# Mutating a minibinder against a bacterial DUF370 domain-containing protein

Target, a bacterial DUF370 domain-containing protein: MPAPAVLNVGFYNFVMTDKIVALCSSESAPMRRLVQNLRKEGAVIDATQGRRTKSIIFTSGSQIVLSAISQETLAKRLAAQDGGIGPSTVELEAAEDEMEADEE

Starting minibinder: EIYEIKEEEFDGKTKKYRIKSEKATVEIYEDGDGYRMYLTSEGSTTEFLVYREKHEEEMLKIAFRLLEVAEEDQ

Here is the predicted structure of the unmutated complex.
């Protein structure tokens, strides 16, 4: 029985990868409105600890997770968990764009 | 509010869906074992990476919800 795979989306927050549907790297006006609507419904999980939101993670339960980790970094983590290199996720240099992006 | 969601003919360039409304367009392309989805609304485009093909139904639900939001707030 395979263990369920989880993705660390920052600060003690983990999302089961089977629940992750889509990743979005920035906010736009429609995205901001969607997030506000989902907050009113209690469907937003804020995993940023007050830092800048760098990605939005859509889950299959109509909830979203706000993360301070970039979409590129999360995508690389997902590909690595799948036991391989994601085919369309080129190796960017760096997983470093998220490790110390913001000290404050 | 009536949204058109259609499968469009593949042209060999990985485009799988184009869904248009009065105020927004969602275009979805195959990419590896998943999709890339683009929402263009109000002069901006947002990119979504859909990680696996098995999420196609959920991806379309997200697309529908995004178009609904783009249409209702105008």
């Amino acid at each position: 029985m395979p263990a369920p795979a989880v993705l660390n989306v920052g600060f003690y927050n983990f999302v089961m990868t089977d629940k992750i549907v889509a990743l979005c790297s920035s906010e736009s006006a429609p995205m901001r409105r969607l997030v506000q609507n989902l907050r009113k419904e209690g469907a937003v999980i804020d995993a940023t600890q007050g830092r800048r939101t760098k990605s939005i993670i859509f889950t299959s339960g109509s909830q979203i997770v706000l993360s301070a980790i970039s979409q590129e970094t999360l995508a690389k983590r997902l590909a690595a968990q799948d036991g391989g290199i994601g085919p369309s996720t080129v190796e960017l240099e760096a997983a470093e764009d998220e490790m110390e992006a913001d000290e404050e | 509010e009536i949204y058109e969601i259609k499968e469009e003919e593949f042209d060999g360039k990985t485009k799988k869906y184009r869904i248009k409304s009065e105020k927004a367009t969602v275009e979805i392309y195959e990419d590896g074992d998943g999709y890339r989805m683009y929402l263009t609304s109000e002069g901006s485009t947002t990119e979504f990476l859909v990680y696996r093909e098995k999420h196609e139904e959920e991806m379309l639900k997200i697309a529908f919800r995004l178009l609904e939001v783009a249409e209702e707030d105008q």

All structures, and all verdicts on whether a mutation strengthened, weakened or preserved binding, were computed rather than measured.

## 1. His55→Asn

The starting design served as the first parent. Its loop residue His55 hydrogen-bonded to the backbone of target Ile20 and lay against Ile20 and Val21. With asparagine there, computed binding went down sharply, and no reliable pose emerged. Asparagine can hydrogen-bond too, so the ring's shape and reach probably mattered.

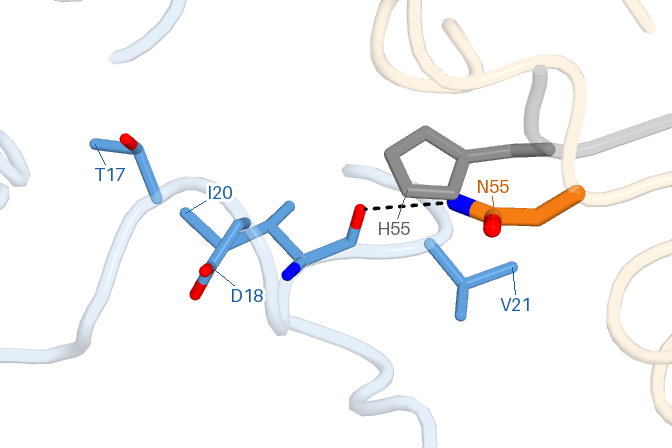
His55→Asn near target Thr17, Asp18, Ile20 and Val21, with the old side chain gray, the new one orange and target residues blue. Dashes in these pictures mark polar contacts in a single prediction; the text follows the consensus of the predictions, so the two can differ.

## 2. Arg52→Lys, Lys54→Phe, Ile62→Val

In the binder's loop, Arg52 formed salt bridges with target Asp18 and Asp82, and Lys54 with Asp18. On the helix, Ile62 touched target Val21 and Phe58. The candidate was predicted to bind more weakly. Val62 kept both partners and Phe54 leaned on Asp18, but the salt bridges vanished, along with His55's hydrogen bond. Lost charge pairing was a plausible cause.

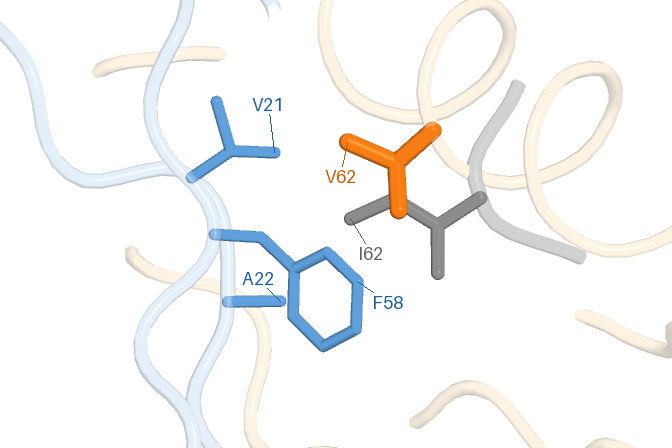
Ile62→Val beside target Val21, Ala22 and Phe58.

## 3. Leu39→Tyr, Glu42→Val, Glu47→Ile

Binder Leu39 rested on target Pro30, Glu42 paired with target Arg33, and Glu47 only grazed the target around Cys24. Predicted affinity decreased. Tyr39 still met Pro30, and Val42 lost the salt bridge. The pose shifted, with Ile47 taking over target Cys24 and Met31 from binder Phe48. The new hydrophobic contacts apparently displaced existing ones instead of adding to them.

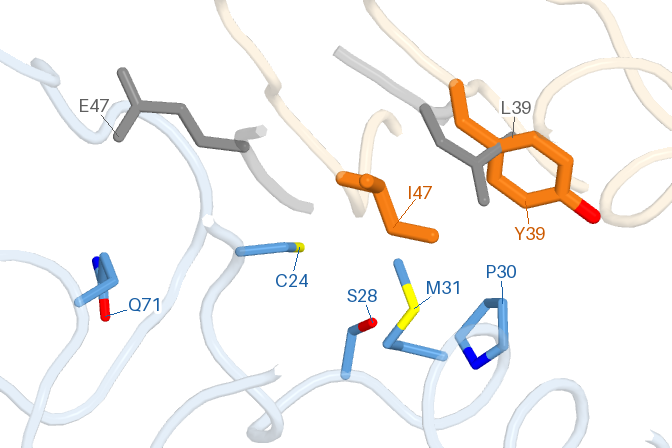
Glu47→Ile and Leu39→Tyr with target Cys24, Ser28, Pro30, Met31 and Gln71.

## 4. Leu49→Tyr

Leu49, on the binder's fourth strand, made a backbone hydrogen bond with target Leu23, while its side chain touched target Gln71. The mutation was expected to hurt. Tyr49 preserved the backbone bond but lost Gln71, suggesting that the larger, polar-tipped ring fitted less well.

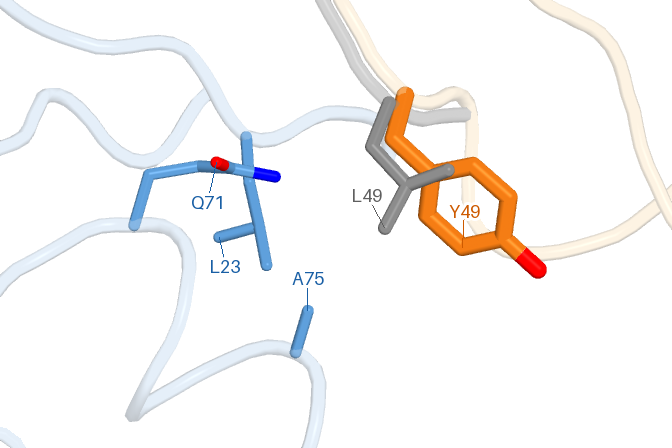
Leu49→Tyr near target Leu23, Gln71 and Ala75.

## 5. Asp31→Gln, Glu42→Phe, Phe48→Gln

Binder Asp31 had no lasting target contact, Glu42 paired with target Arg33, and Phe48, on the fourth strand, covered target Cys24, Met31 and Phe58. This candidate was inferior by the score. Gln48 retained only Cys24, and neither of the other new residues engaged the target. A polar amide likely suited the hydrophobic patch poorly, though the missing salt bridge may also have counted.

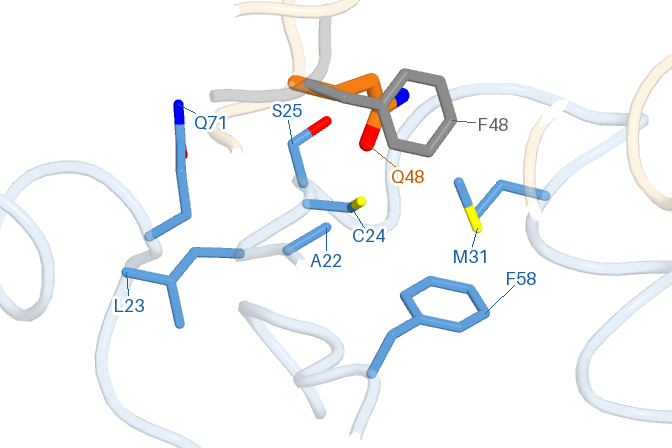
Phe48→Gln among target residues including Cys24, Met31 and Phe58.

## 6. Glu58→Leu

On the binder's helix, Glu58 lay against target Val21 and Ser60. The leucine candidate was predicted to bind more tightly and became the parent. Leu58 kept the same neighbors, and binder Tyr51 gained target Leu23, although Lys54 lost its salt bridge. Covering a valine with leucine probably avoided the cost of stripping water from a carboxylate.

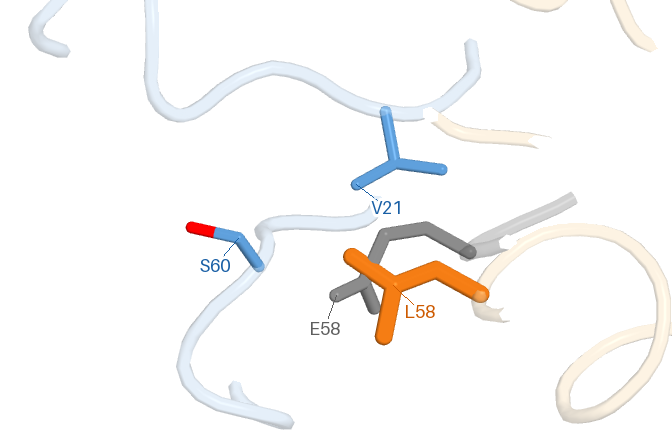
Glu58→Leu beside target Val21 and Ser60.

## 7. Gly12→Glu, Tyr51→Pro, Val69→Asp

Binder Gly12 had no steady partner. Tyr51, in a loop, made a backbone hydrogen bond with target Val21 and touched Leu23 and Leu78, while helix residue Val69 met target Pro30, Arg33 and Leu34. Computed binding went up, and all three mutations were carried forward.

The new side chains hardly touched the target. However, the binder's fourth strand gained packing: Thr46 on target Met31, Leu49 on Leu23 and Val50 on Ala22. Proline may have helped seat the strand by stiffening the adjoining loop, but its effect was not isolated.

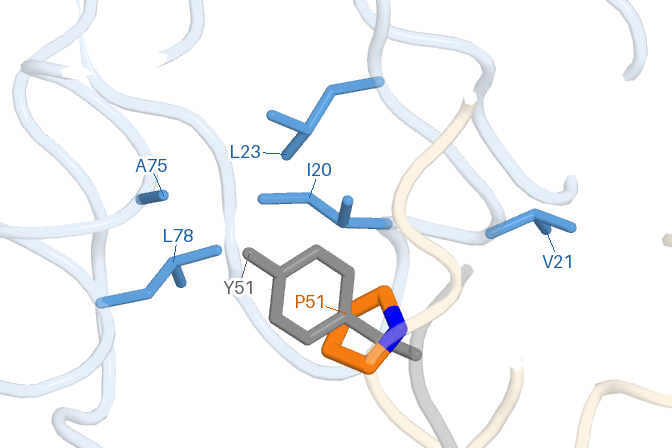
Tyr51→Pro near target Ile20, Val21, Leu23 and Leu78.

## 8. Ser44→Glu

Ser44, early in the binder's fourth strand, only brushed target Ser28 and Pro30. Predicted affinity was essentially unchanged, so the parent was retained. Glu44 reached far enough to rest on Ser28, but that contact alone seemed to be worth little.

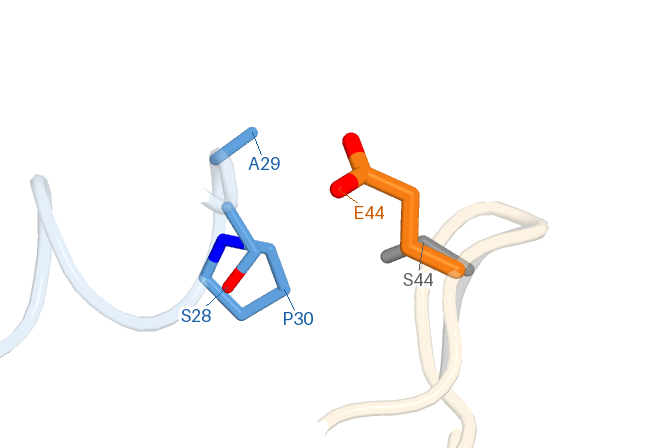
Ser44→Glu beside target Ser28, Ala29 and Pro30.

## 9. Thr46→Tyr, Pro51→Leu, Arg52→Tyr

Binder Thr46 hydrogen-bonded to target Ser28 and touched Cys24 and Met31. Pro51 made only glancing contact, and Arg52 bonded to target Thr17 and Asp18. The candidate was predicted to bind far more weakly and could not be placed with confidence. Tyrosine may have overfilled the threonine's site, though the loop also lost its proline and a charge.

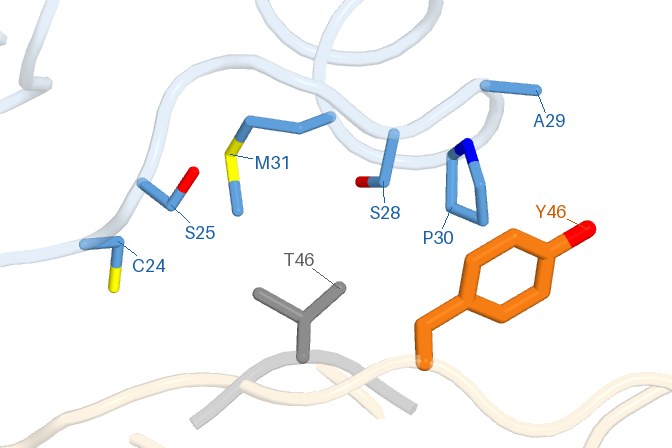
Thr46→Tyr with target residues including Cys24, Ser28 and Met31.

## 10. Glu47→Leu, Phe48→Leu, Lys54→Ser

Binder Glu47 skimmed the target's strand, Phe48 covered target Cys24, Met31 and Phe58, and Lys54 again paired with target Asp18 in this parent. Predicted affinity decreased steeply, leaving no dependable pose. Leucine might have been too small to replace the ring, but the other mutations could share the blame.

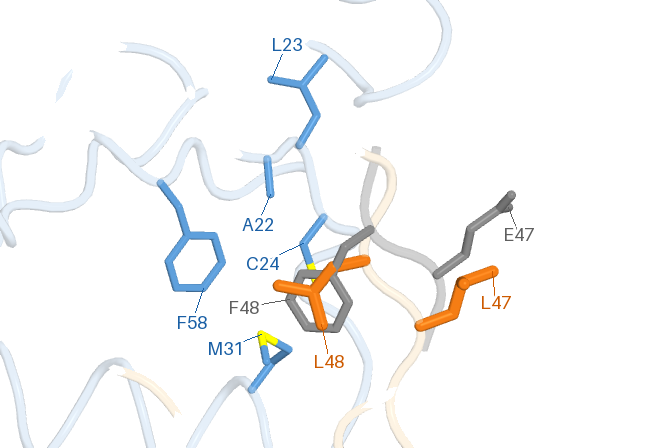
Phe48→Leu and Glu47→Leu near target Ala22, Leu23, Cys24, Met31 and Phe58.

## 11. Leu39→Phe, Met59→Phe, Arg65→Asn

Binder Leu39 and Met59 lightly touched target Met31 and Val21, respectively, and helix residue Arg65 formed a salt bridge with target Glu41. The combination was expected to hurt badly, and its pose was uncertain. Asparagine lacks arginine's charge and length, and the added rings may have crowded the binder's own core.

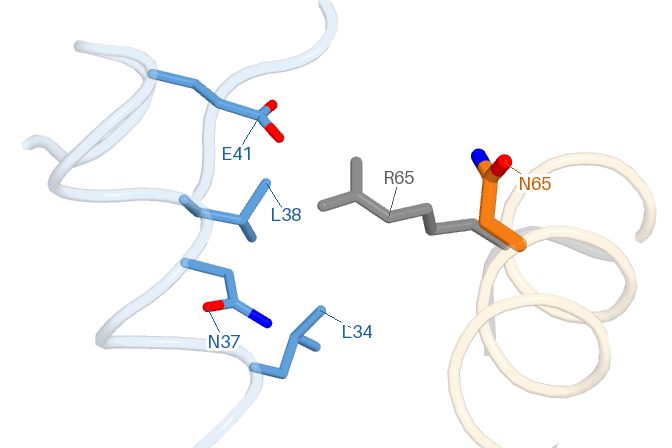
Arg65→Asn, superimposed on the parent's pose, with target Leu34, Asn37, Leu38 and Glu41.

## 12. Thr46→Ile, Val50→Ala, Arg52→Ser

Binder Thr46 engaged target Cys24, Ser28 and Met31, Val50 sat on target Ala22, and Arg52 bonded to target Thr17 and Asp18. Computed binding went down. Ile46, lacking a hydroxyl, merely rested on Ser28, while Ala50 and Ser52 largely withdrew. The salt bridges of binder Glu42 and Arg65 also disappeared. New contacts from binder Glu47 and Pro51 apparently could not compensate.

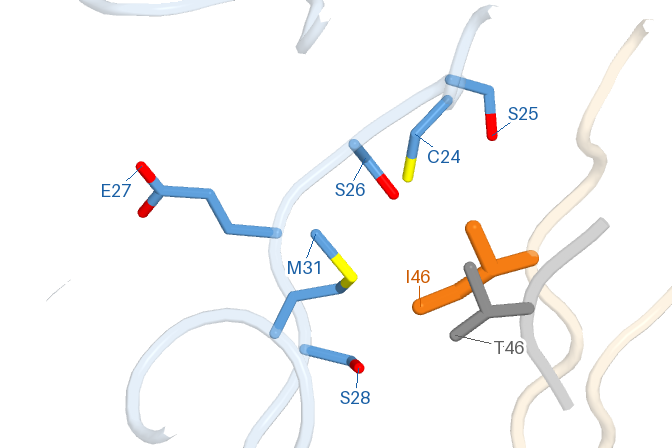
Thr46→Ile near target Cys24, Ser25, Ser28 and Met31.

## 13. Glu47→Val, Leu58→Arg, Leu66→Met

Binder Leu58 lay on target Val21 and Ser60. Glu47 grazed the target's strand, and Leu66 was in slight contact with target Met31 and Leu34. The candidate was far inferior by the score, with no trustworthy pose. Returning a charge to binder position 58 was a likely contributor, given the earlier gain from removing one.

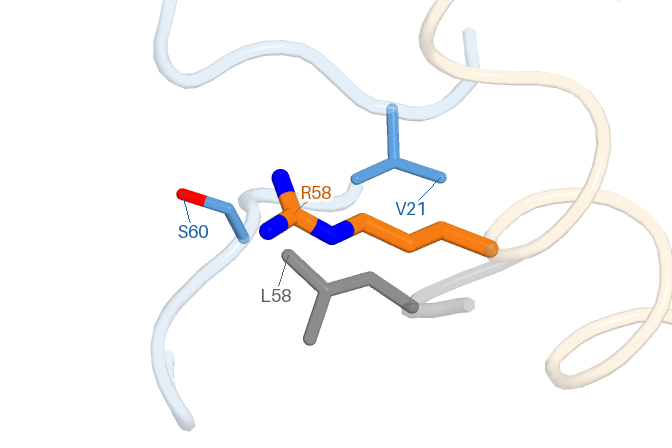
Leu58→Arg beside target Val21 and Ser60.

## 14. Glu47→Ser, Leu49→Phe, Asp73→Glu

Binder Glu47 scarcely met the target, Leu49 bonded to the backbone of target Leu23 and touched Leu23 and Ala75, and Asp73, near the C-terminus, paired with target Arg33. Computed binding went down markedly, and the binder's placement was unreliable. The contacts did not reveal which mutation was responsible.

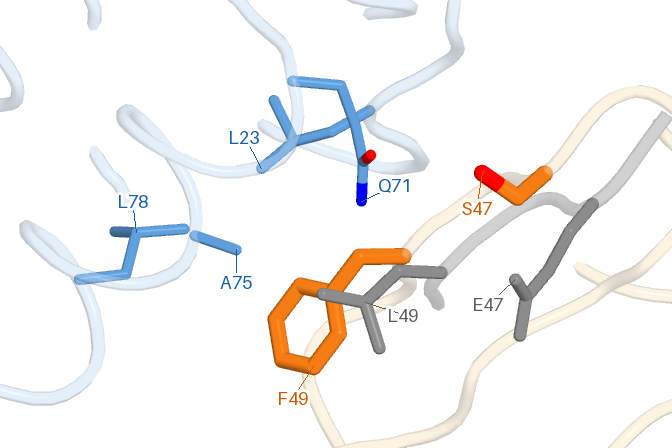
Leu49→Phe and Glu47→Ser with target Leu23, Gln71, Ala75 and Leu78.

## 15. Ser41→Ala, Ser44→Glu, Asp73→Ala

Binder Ser41 and Ser44 both brushed target Pro30, with Ser44 also near Ser28, and Asp73 formed a salt bridge with target Arg33. Predicted affinity increased, making this candidate the parent.

Glu44 rested on Ser28 and hydrogen-bonded to the backbone of target Ala29. Ala41 remained marginal, and Ala73 touched Arg33 without the charge pair. Since Ser44→Glu alone had been neutral, the gain probably needed at least one alanine, which may have favored the local fold.

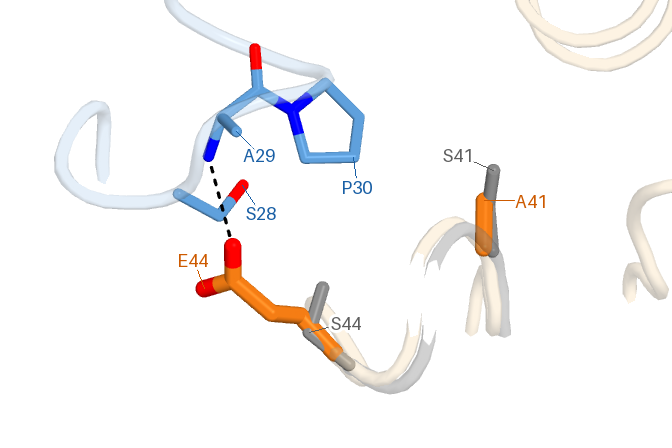
Ser44→Glu and Ser41→Ala near target Ser28, Ala29 and Pro30.

## 16. Ala41→Arg, Pro51→Phe, Arg65→Phe

Binder Ala41 and Pro51 made only faint contacts, whereas Arg65 lay along target Leu34 and paired with target Glu41. This candidate was predicted to bind much more weakly and had no credible pose. Phenylalanine could not replace the salt bridge, and bulky residues at the other sites may have distorted the binder.

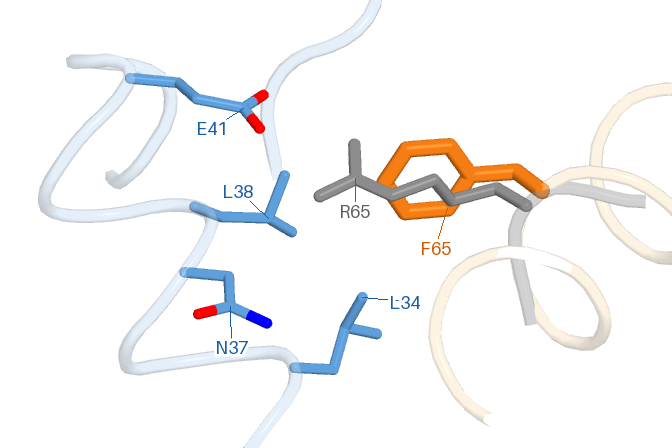
Arg65→Phe, overlaid on the parent's pose, with target Leu34, Asn37, Leu38 and Glu41.

## 17. Leu49→Phe, Arg52→Ser, Ala73→His

Binder Leu49 touched target Leu23 and Ala75, Arg52 by now barely reached target Thr17 and Asp18, and Ala73 met target Arg33. Computed binding stayed about level, and the parent was kept. Phe49 preserved the backbone bond and packing with Leu23 but lost Ala75, His73 still met Arg33, and Ser52 had no partner. Phenylalanine was thus tolerable in this setting, and the arginine seemingly had little left to contribute.

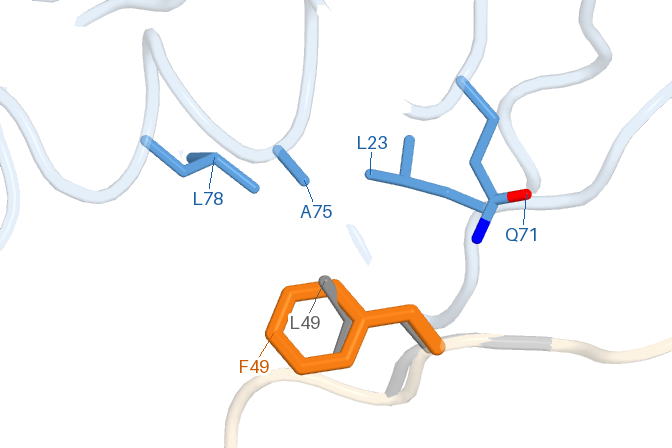
Leu49→Phe beside target Leu23, Gln71, Ala75 and Leu78.

## 18. Glu44→Lys, Leu49→Phe, Leu58→Lys

Binder Glu44 engaged target Ser28 and Ala29, Leu49 held target Leu23 and Ala75, and Leu58 covered target Val21 and Ser60. Predicted affinity decreased greatly. The binder adopted a different pose, with Lys44 bonded to the backbone of target Gly50, and Phe49 and Lys58 disengaged. Because Phe49 had just been tolerated, the lysines were the likelier cause.

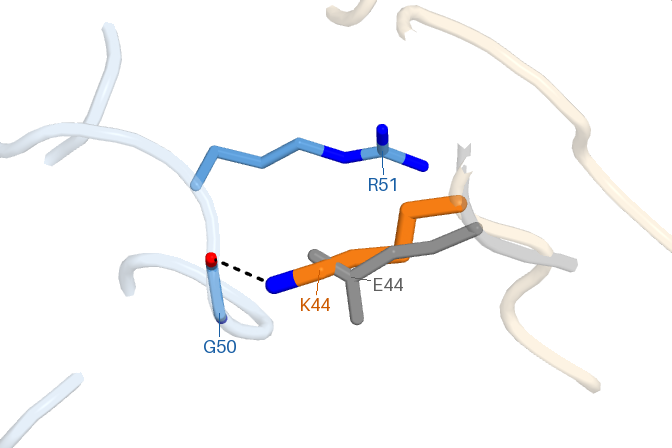
Glu44→Lys near target Gly50 and Arg51, with the parent overlaid on the candidate's pose.

## 19. Glu47→Tyr, Phe48→Trp, Leu49→Tyr

Along the binder's fourth strand, Glu47 skimmed the target, Phe48 covered target Cys24, Met31 and Phe58, and Leu49 held target Leu23 and Ala75. These mutations were expected to hurt severely, and no convincing pose was found. Consecutive large rings may have prevented the strands from pairing.

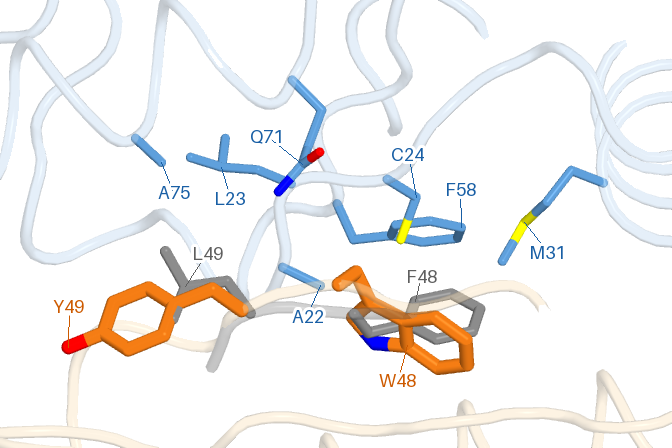
Phe48→Trp and Leu49→Tyr among target residues including Leu23, Cys24, Met31, Phe58 and Ala75.

## What the predictions favor for this target

Candidate 15 was the best overall, with a confidently modelled interface and far tighter predicted binding than the starting design. It carried Gly12→Glu, Ser41→Ala, Ser44→Glu, Tyr51→Pro, Glu58→Leu, Val69→Asp and Asp73→Ala.

Final sequence: EIYEIKEEEFDEKTKKYRIKSEKATVEIYEDGDGYRMYLTAEGETTEFLVPREKHEELMLKIAFRLLEDAEEAQ

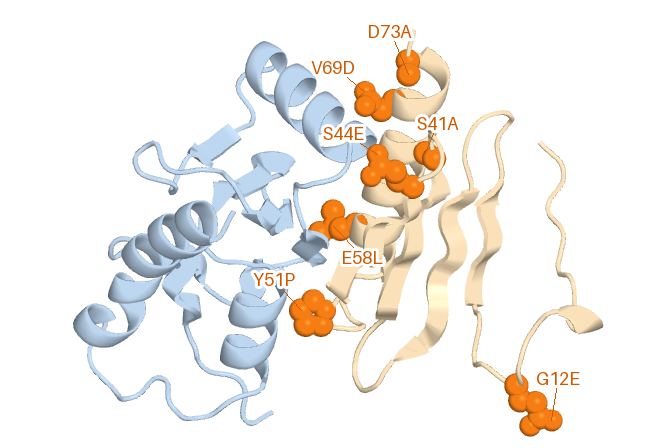
The final complex, with the target pale blue, the binder pale orange and the mutated side chains as orange spheres.

The predictions favored a binder strand paired with the target's at Leu23. Along it, they favored a small hydroxyl-bearing Thr46 for target Ser28, Phe48 over target Cys24, Met31 and Phe58, and aliphatic Leu49 and Val50 against target Leu23 and Ala22. The binder's helix extended this hydrophobic cover, with Leu58 and Ile62 on target Val21 and Leu66 on target Met31. The His55 ring also lay on Val21 while bonding to the target's backbone.

Polar partners suited the rim: binder Glu42 with target Arg33, Glu44 with the backbone of target Ala29, Arg65 with target Glu41, and Asp69 with target Asn37. The salt bridges from binder positions 52 and 73 appeared dispensable in the later designs.

Single mutations argued against glutamate at binder position 58, asparagine at 55 and tyrosine at 49. With less certainty, combined mutations argued against a positive charge at 58, crowding the pairing strand with large rings, and replacing Glu42, Thr46, Glu47, Phe48 or Arg65.